# A minibinder against restriction endonuclease subunit S

The target was subunit S of a restriction endonuclease from Bacillota, possibly represented here by a single domain. The site lay along the target's long helices and the loop at its C-terminus, where leucines and valines alternate with charged and polar residues.

Target sequence: MRKVSLGSLVNIRTGKLDANASNPEGKYPFFTCSRETLKIDTYSYDCECVLVAGNGDLNVKYYNGKFDAYQRTYIIESIDKNILNVKYLYYFMQLYVSKLRQMSIGGVIKYIKLNYLTDAKIPLPNIEKQNKIVKVLEKAQELIDKRKAQIEALDQLTQSVFLEMFGDPKTNPKNWDVIPLGELFEIKTGGTPSRENKNYWQNGKIPWVKTTEIKENTILVTEEYITEEGLRNSNAVLLPKNTILIAMYGQGKTRGRTAKLGIEATTNQACAAILPCKEHNPDFIWRQLMMQYQTLRDLGRGGNQPNLNLTLIKQFKIIVPPLSQQNTFAKIIQKIEFQKDLLQKSLVELENNFNSLMQRAFKGELFND

The starting minibinder had 71 residues and met the site with two helices joined by a loop.

Starting sequence: MDDDDDDSEEKDEEVVRVLERMIKKFSKLVKNLESLDSPGKSPPRKKVVDKLREFPPDLKEFIREFKEERR

Computed backbone of the complex, before any changes:
């Protein structure tokens, strides 16, 4: 397949605005280097283009219409759409920029320079073949998006089951008992063995959870492990299966997130650990806490230090319906979660197919000439 | 090796095979969700089931169009 320098096929500009020009009530997209598309009141551009973040996570977006852009966002337009389809360019740029992102992780680049874009070699089949490639890739992406929406619908179903059985915990319309977590459970924090002593970490087999791993999930594996020596010589505590973890510290949306241990594990000092007990179902308790994510974050309000602590966690009140109803709820949710896991595996397969189609498309192996 | 046409045909068959497996397993997933014994949840469950039922036709259409574009 013939390859052509991208610089001969496109016009490349940058935006001109500072990132803080955004307005959440604006009617036009504002493309910055963040993954999230912001809003703005006015526009400087009205075109069909590919937008490439010059720094940050180096994301790639497609847009056709009125917008504005941050000064480090590249705006890439086809000179002649009969020679280079803009959606074809978009899919190529996703593949190409992912390679540049790997170089950024390795410290080879810190940001995308203009010549990285103009010097890129794009496979350039005729426009009819480009259109066929776009059609296949768009349809494959639609299957992925629909599967993601179905997985989200199962999360909404879980929430609906909770609300029908128990009501909203915040308003407690069914008048259940309301009791602080510290009166119901033993609650601990963890610890971090000294990083300077490699005997605490090297060849460790005891899972050690960090707040970044707390993502509204059941934890079955961890990124790091500690040794028995590390456990004995630190404030780390071995916690049983079904312990619920709350992230007390962390950037972004991390504070207030929860997870449940599916294995025995330890945690760092930034996690609160709610130990299981026989009087309450851990799946019920965990799901209630997930529904109250924003309420948990709001406990730590205060401009400069919004972190949570054990005192705040222990004082947090929850509804406490009878154990038999907690167990009924948990059985229903376990069946829903089993189906969700099957859909998530299917999503991986759809993503693998999409990635295979992408690679074949730009190697000239998807359609015979 | 110089078996590019055979590799491409095998890769096409793999895409189709994966999607056909999803169609075959799909009715079981829908039946499992329809059989949930939970109080007072007919409308949310129906919405989820209806959205899931739309997916096999989408997969079949993709397979049909994928095969057509190649021949």

Every structure and binding effect described here was computed rather than measured. Each variant was made from, and compared with, the best design so far.

## 1. Arg45Ala

With Arg45Ala, predicted binding went down. Arg45, in the binder's second helix, had rested against target Leu157, and the variant could not be placed reliably. Arginine's long hydrocarbon stem probably covered the leucine as a methyl group could not.

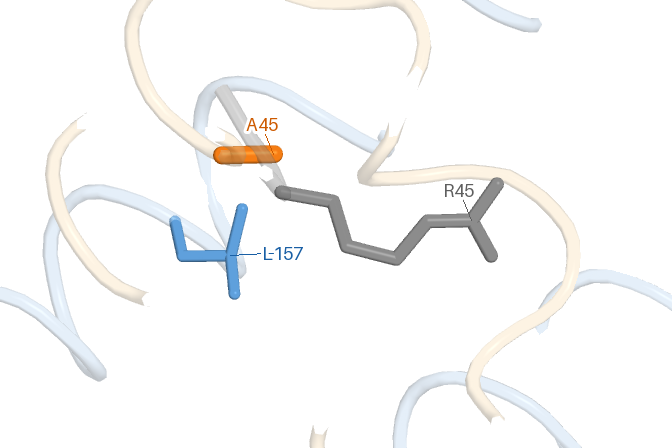
Arg45Ala beside target Leu157, with the old side chain in gray, the new one in orange and the target in blue. Only one of the repeated predictions is pictured each time, with dashes for its possible hydrogen bonds; the text counts only contacts that most of the models share.

## 2. Asp58Trp/Phe66Tyr

Asp58Trp/Phe66Tyr rendered the binder less potent in the prediction. In the second helix, Asp58 had formed a salt bridge with target Lys146, while Phe66 lay against target Val136 and Leu357. No dependable arrangement emerged for the variant. Either losing the charge pair or bringing a hydroxyl onto nonpolar surface could have been responsible.

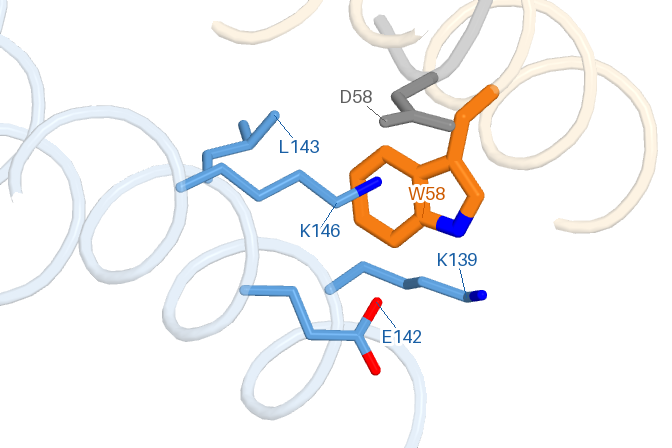
Asp58Trp with target Lys139, Glu142, Leu143 and Lys146.

## 3. Pro44Met/Glu69Leu

The modelled interaction with the Pro44Met/Glu69Leu variant benefited greatly, and both mutations were carried forward. Early in the second helix, Pro44 had touched target Ser160, whereas methionine also reached Gln156 and Leu157. At the far end, position 69 traded a salt bridge to target Lys135 for packing against Lys132, Val136 and Leu366. Broader nonpolar contact at both ends plausibly helped, although neither mutation was tested alone.

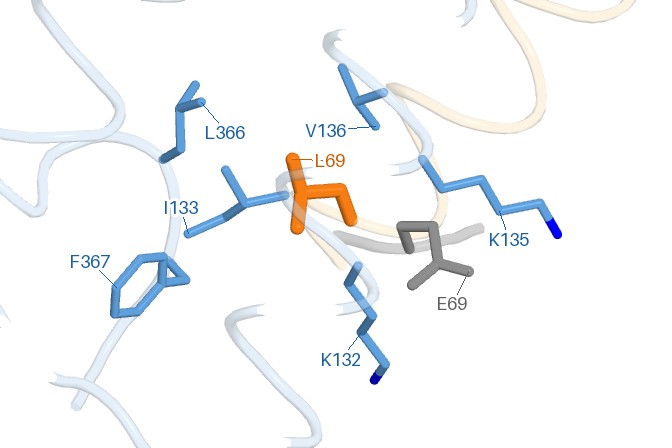
Glu69Leu among target Lys132, Lys135, Val136, Leu366 and Phe367.

## 4. Leu33Ser/Arg70Tyr

Predicted binding fell sharply with Leu33Ser/Arg70Tyr. Leu33, in the first helix, had nestled against target Leu154 and Gln339. Arg70, in the second, had hydrogen-bonded to the backbone of target Glu365 and Leu366, despite the like charge of nearby target Arg360. The variant's position was uncertain, but serine may have uncovered nonpolar surface, and tyrosine may have failed to replace those hydrogen bonds.

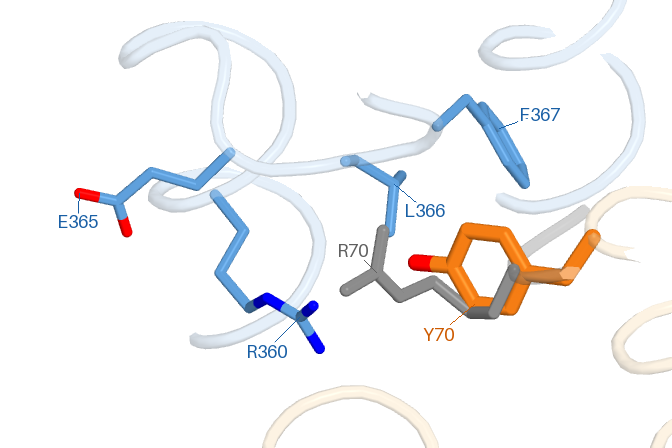
Arg70Tyr near target Arg360, Glu365, Leu366 and Phe367.

## 5. Met44Gln/Phe55His

Met44Gln/Phe55His made the binder far less potent, as computed. Phe55, midway along the second helix, had lain among target Leu143, Lys146, Arg147 and Leu350, while Met44 covered the patch around target Leu157. The variant yielded no trustworthy complex. Both replacements were more polar, and so presumably costlier to bury against leucines.

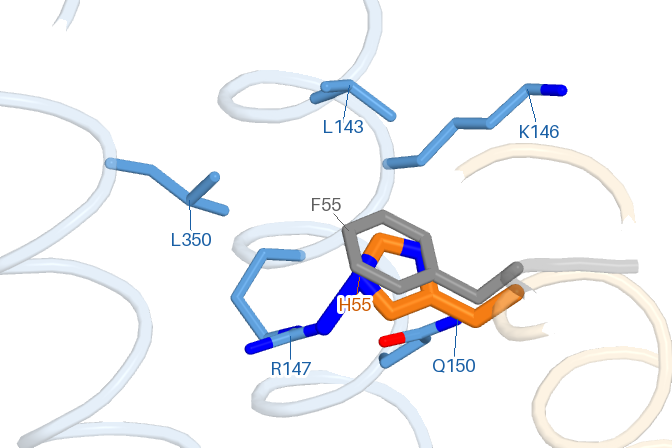
Phe55His among target Leu143, Lys146, Arg147, Gln150 and Leu350.

## 6. Leu29Val

The predicted interaction benefited from Leu29Val, which was kept. In the first helix, leucine had contacted target Gln339 and Leu343, and valine retained only Gln339. Binder Asn32 gained contact with that glutamine, while some contacts of the second helix lapsed. These changes did not readily explain the improvement.

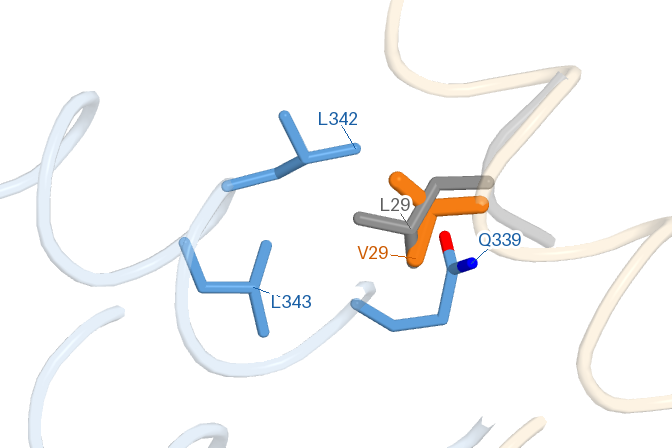
Leu29Val beside target Gln339, Leu342 and Leu343.

## 7. Met22Gly

With Met22Gly, computed binding declined. Methionine had stretched from the first helix across target Ser346, Glu349 and Leu350, whereas glycine made no lasting contact. New contacts elsewhere apparently did not make up for the missing side chain, and glycine may also have loosened the helix.

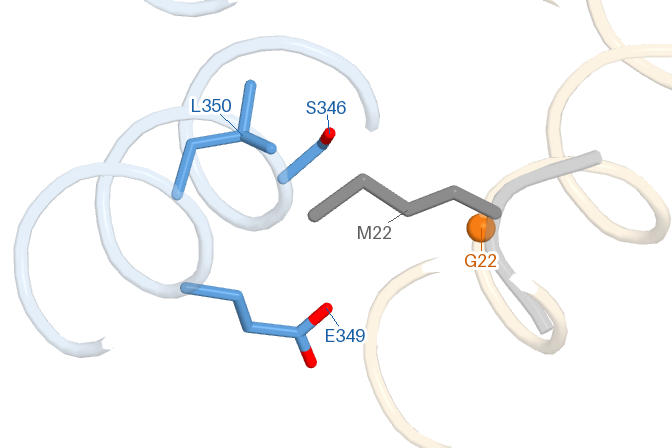
Met22Gly opposite target Ser346, Glu349 and Leu350.

## 8. Phe62Leu

Phe62Leu lowered the binder's predicted potency. Both side chains reached from the second helix to target Val136, Lys139, Ala140 and Leu143, so a change of partners was not the explanation. The smaller, branched leucine may have filled the space less completely than the ring.

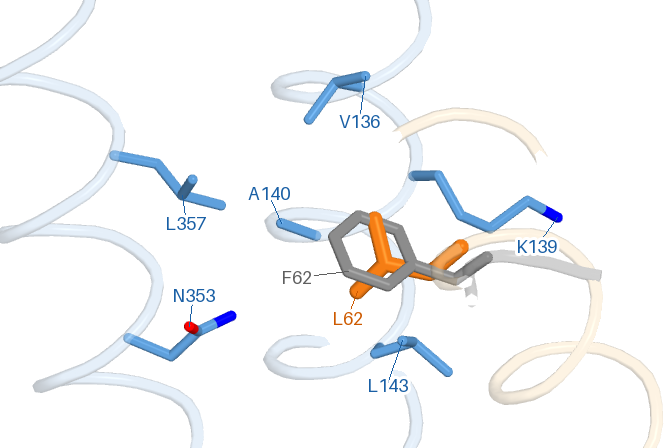
Phe62Leu with target Val136, Lys139, Ala140 and Leu143.

## 9. Glu65Leu

The modelled interaction with the Glu65Leu variant improved, making it the best design so far. Glutamate, in the second helix, had only grazed target Lys135 and Lys139, while leucine settled against both. Binder Asp58 also gained a salt bridge to Lys139. Lysine carries its charge on a hydrocarbon chain, and covering that chain was probably worth more here than a loosely placed opposite charge.

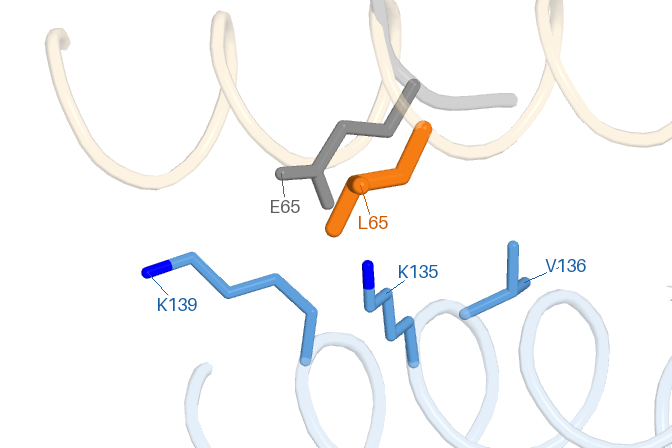
Glu65Leu beside target Lys135, Val136 and Lys139.

## 10. Ser42Asn

Predicted binding stayed about level with Ser42Asn, which was not kept. In the binder's loop, serine had hydrogen-bonded to target Glu164, and asparagine bonded to Ser160 as well. Competition from water may have left the extra bond with little net value.

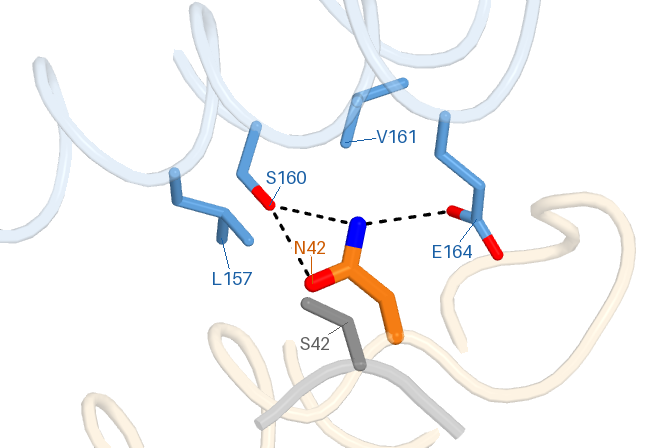
Ser42Asn near target Leu157, Ser160, Val161 and Glu164.

## 11. Met44Thr/Phe66Ile

Met44Thr/Phe66Ile rendered the binder much less potent in the model. Threonine still met target Leu157 and Ser160 but no longer reached Gln156. Isoleucine gave up the ring's contact with target Leu357 and merely brushed Val136, and binder Arg70 lost its hold on target Leu366. Shorter, beta-branched side chains may have loosened both ends of the second helix, though their shares could not be separated.

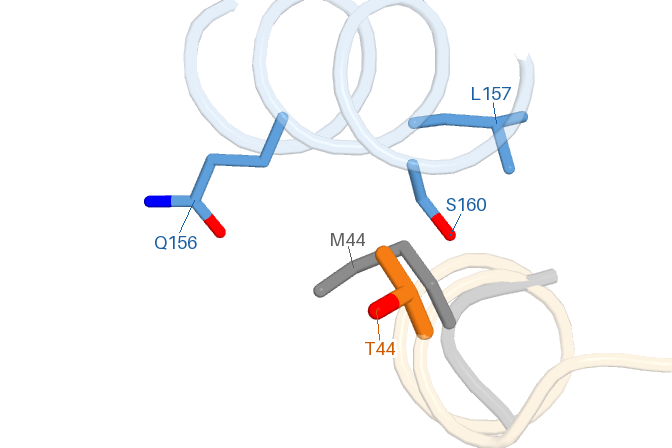
Met44Thr with target Gln156, Leu157 and Ser160.

## 12. Val18Met/Phe26Thr

The computed interaction benefited from Val18Met/Phe26Thr, and both mutations were retained. These first-helix positions had previously made only glancing contact. Methionine now lay against target Glu349 and Asn353, threonine hydrogen-bonded to target Arg147, and binder Val29 reached target Leu343. Longer reach, a well-placed hydroxyl or both could have supplied the gain.

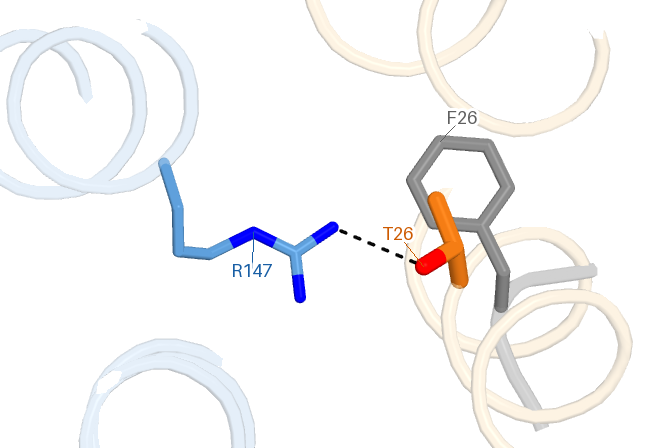
Phe26Thr beside target Arg147.

## 13. Val15Thr/Leu59Thr

With Val15Thr/Leu59Thr, predicted binding hardly moved, and the best design so far stood. Position 15, in the first helix, remained in marginal contact with target Asn353. Position 59, in the second, largely withdrew from target Leu143, while binder Glu54 gained a salt bridge to target Lys146. The changes were perhaps minor, or offset each other.

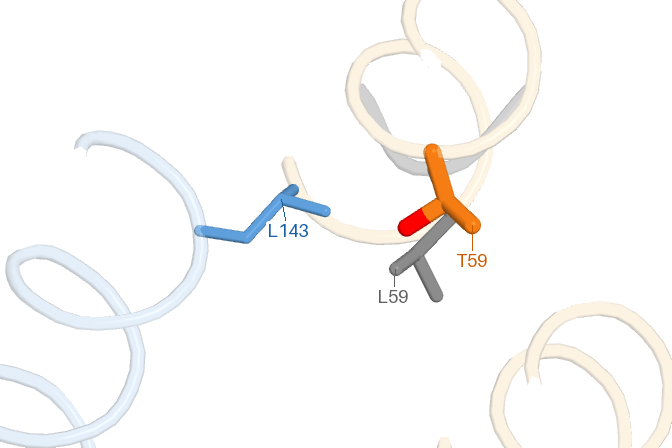
Leu59Thr beside target Leu143.

## 14. Met22Gln/Asp37Phe

Met22Gln/Asp37Phe left the binder's expected potency about the same and was not adopted. Glutamine preserved methionine's packing against target Ser346 and Leu350 and added hydrogen bonds to Ser346 and Glu349. In the binder's loop, Phe37 covered target Leu157, Val161 and Ile332, where aspartate had only skimmed Ile332. The contacts did not explain why this brought no gain.

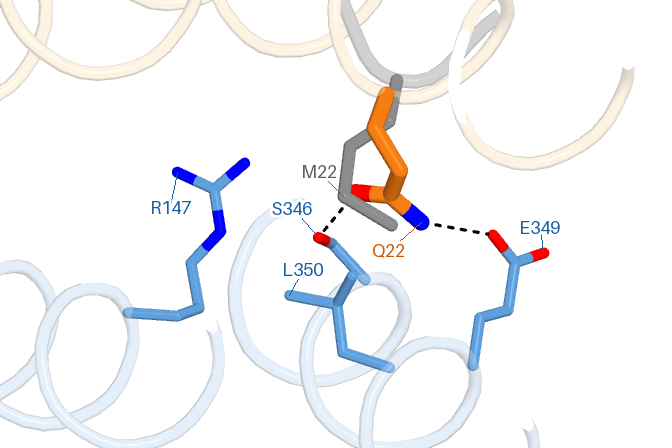
Met22Gln with target Arg147, Ser346, Glu349 and Leu350.

## 15. Lys51Tyr/Phe62Met

The predicted interaction was essentially unaffected by Lys51Tyr/Phe62Met, and neither mutation was kept. In the second helix, Lys51 had made a backbone hydrogen bond to target Gln150, whereas tyrosine leaned on Ala149 and Gln150. Met62 held target Lys139, Ala140 and Leu143 but lost Val136 and Leu357. Flexible methionine may have fitted better than leucine had, or the tyrosine may have masked a loss.

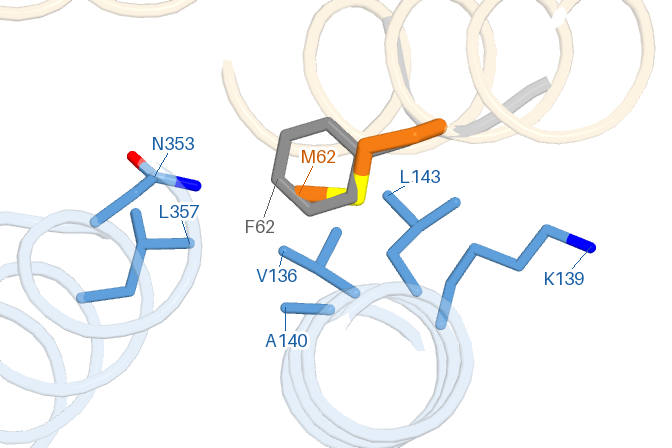
Phe62Met among target Val136, Lys139, Ala140, Leu143 and Leu357.

## 16. Met22Gln

With Met22Gln alone, computed binding stayed roughly put, and methionine remained. Glutamine again rested on target Ser346 and Leu350 and hydrogen-bonded to Ser346 and Glu349. Those bonds may only have repaid the cost of stripping water from the amide. The result also suggested that Asp37Phe had contributed little.

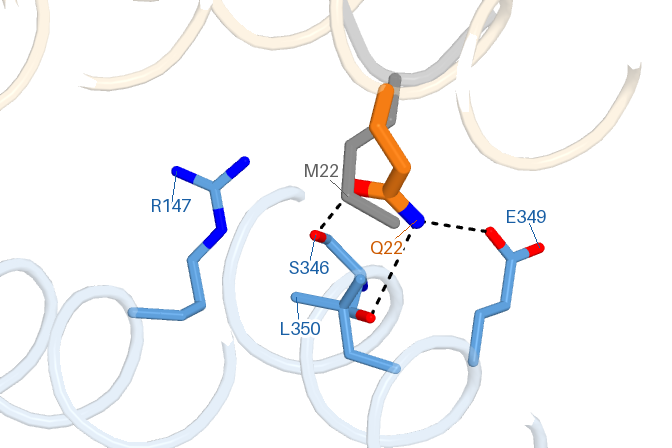
Met22Gln opposite target Arg147, Ser346, Glu349 and Leu350.

## The resulting design and the target's preferences

The best design overall was variant 12, which carried Val18Met/Phe26Thr/Leu29Val/Pro44Met/Glu65Leu/Glu69Leu. It was predicted to bind far better than the starting design, and its interface was modelled with confidence.

Final sequence: MDDDDDDSEEKDEEVVRMLERMIKKTSKVVKNLESLDSPGKSPMRKKVVDKLREFPPDLKEFIRLFKELRR

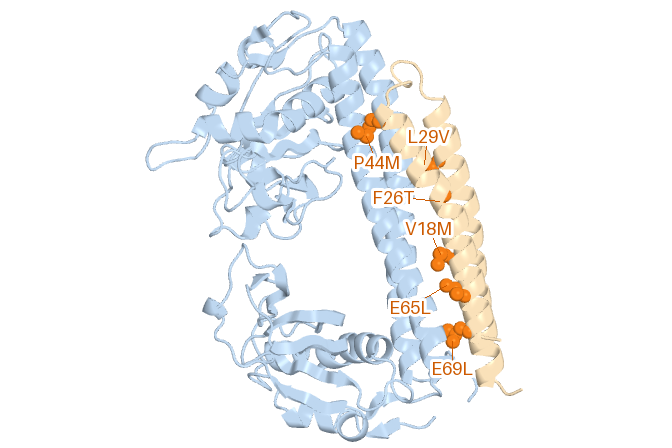
The final complex, with the target in pale blue, the binder in pale orange and the mutated side chains as orange spheres.

The predictions favored a largely nonpolar face along the binder's second helix. Met44 covered target Leu157, aromatic rings at 55, 62 and 66 spanned the surface around target Leu143 and Leu357, and leucines at 65 and 69 lay against target lysines. Binder Asp58 and Arg70 added salt bridges and hydrogen bonds, respectively. Among these positions, only 62 and 65 were tested singly.

On the first helix, the predictions favored valine over leucine at 29 and a side chain at 22 long enough to reach target Leu350, whether methionine or glutamine. Paired mutations gave less direct support to Met18, Leu33 and a hydrogen-bonding Thr26.

They disfavored stripping the side chain at 22 or 45 and replacing the ring at 62 with leucine. The largest predicted losses came from pairs that put smaller or more polar residues at packing positions 33, 44, 55 or 66, while extra contacts from loop positions 37 and 42 brought no evident benefit.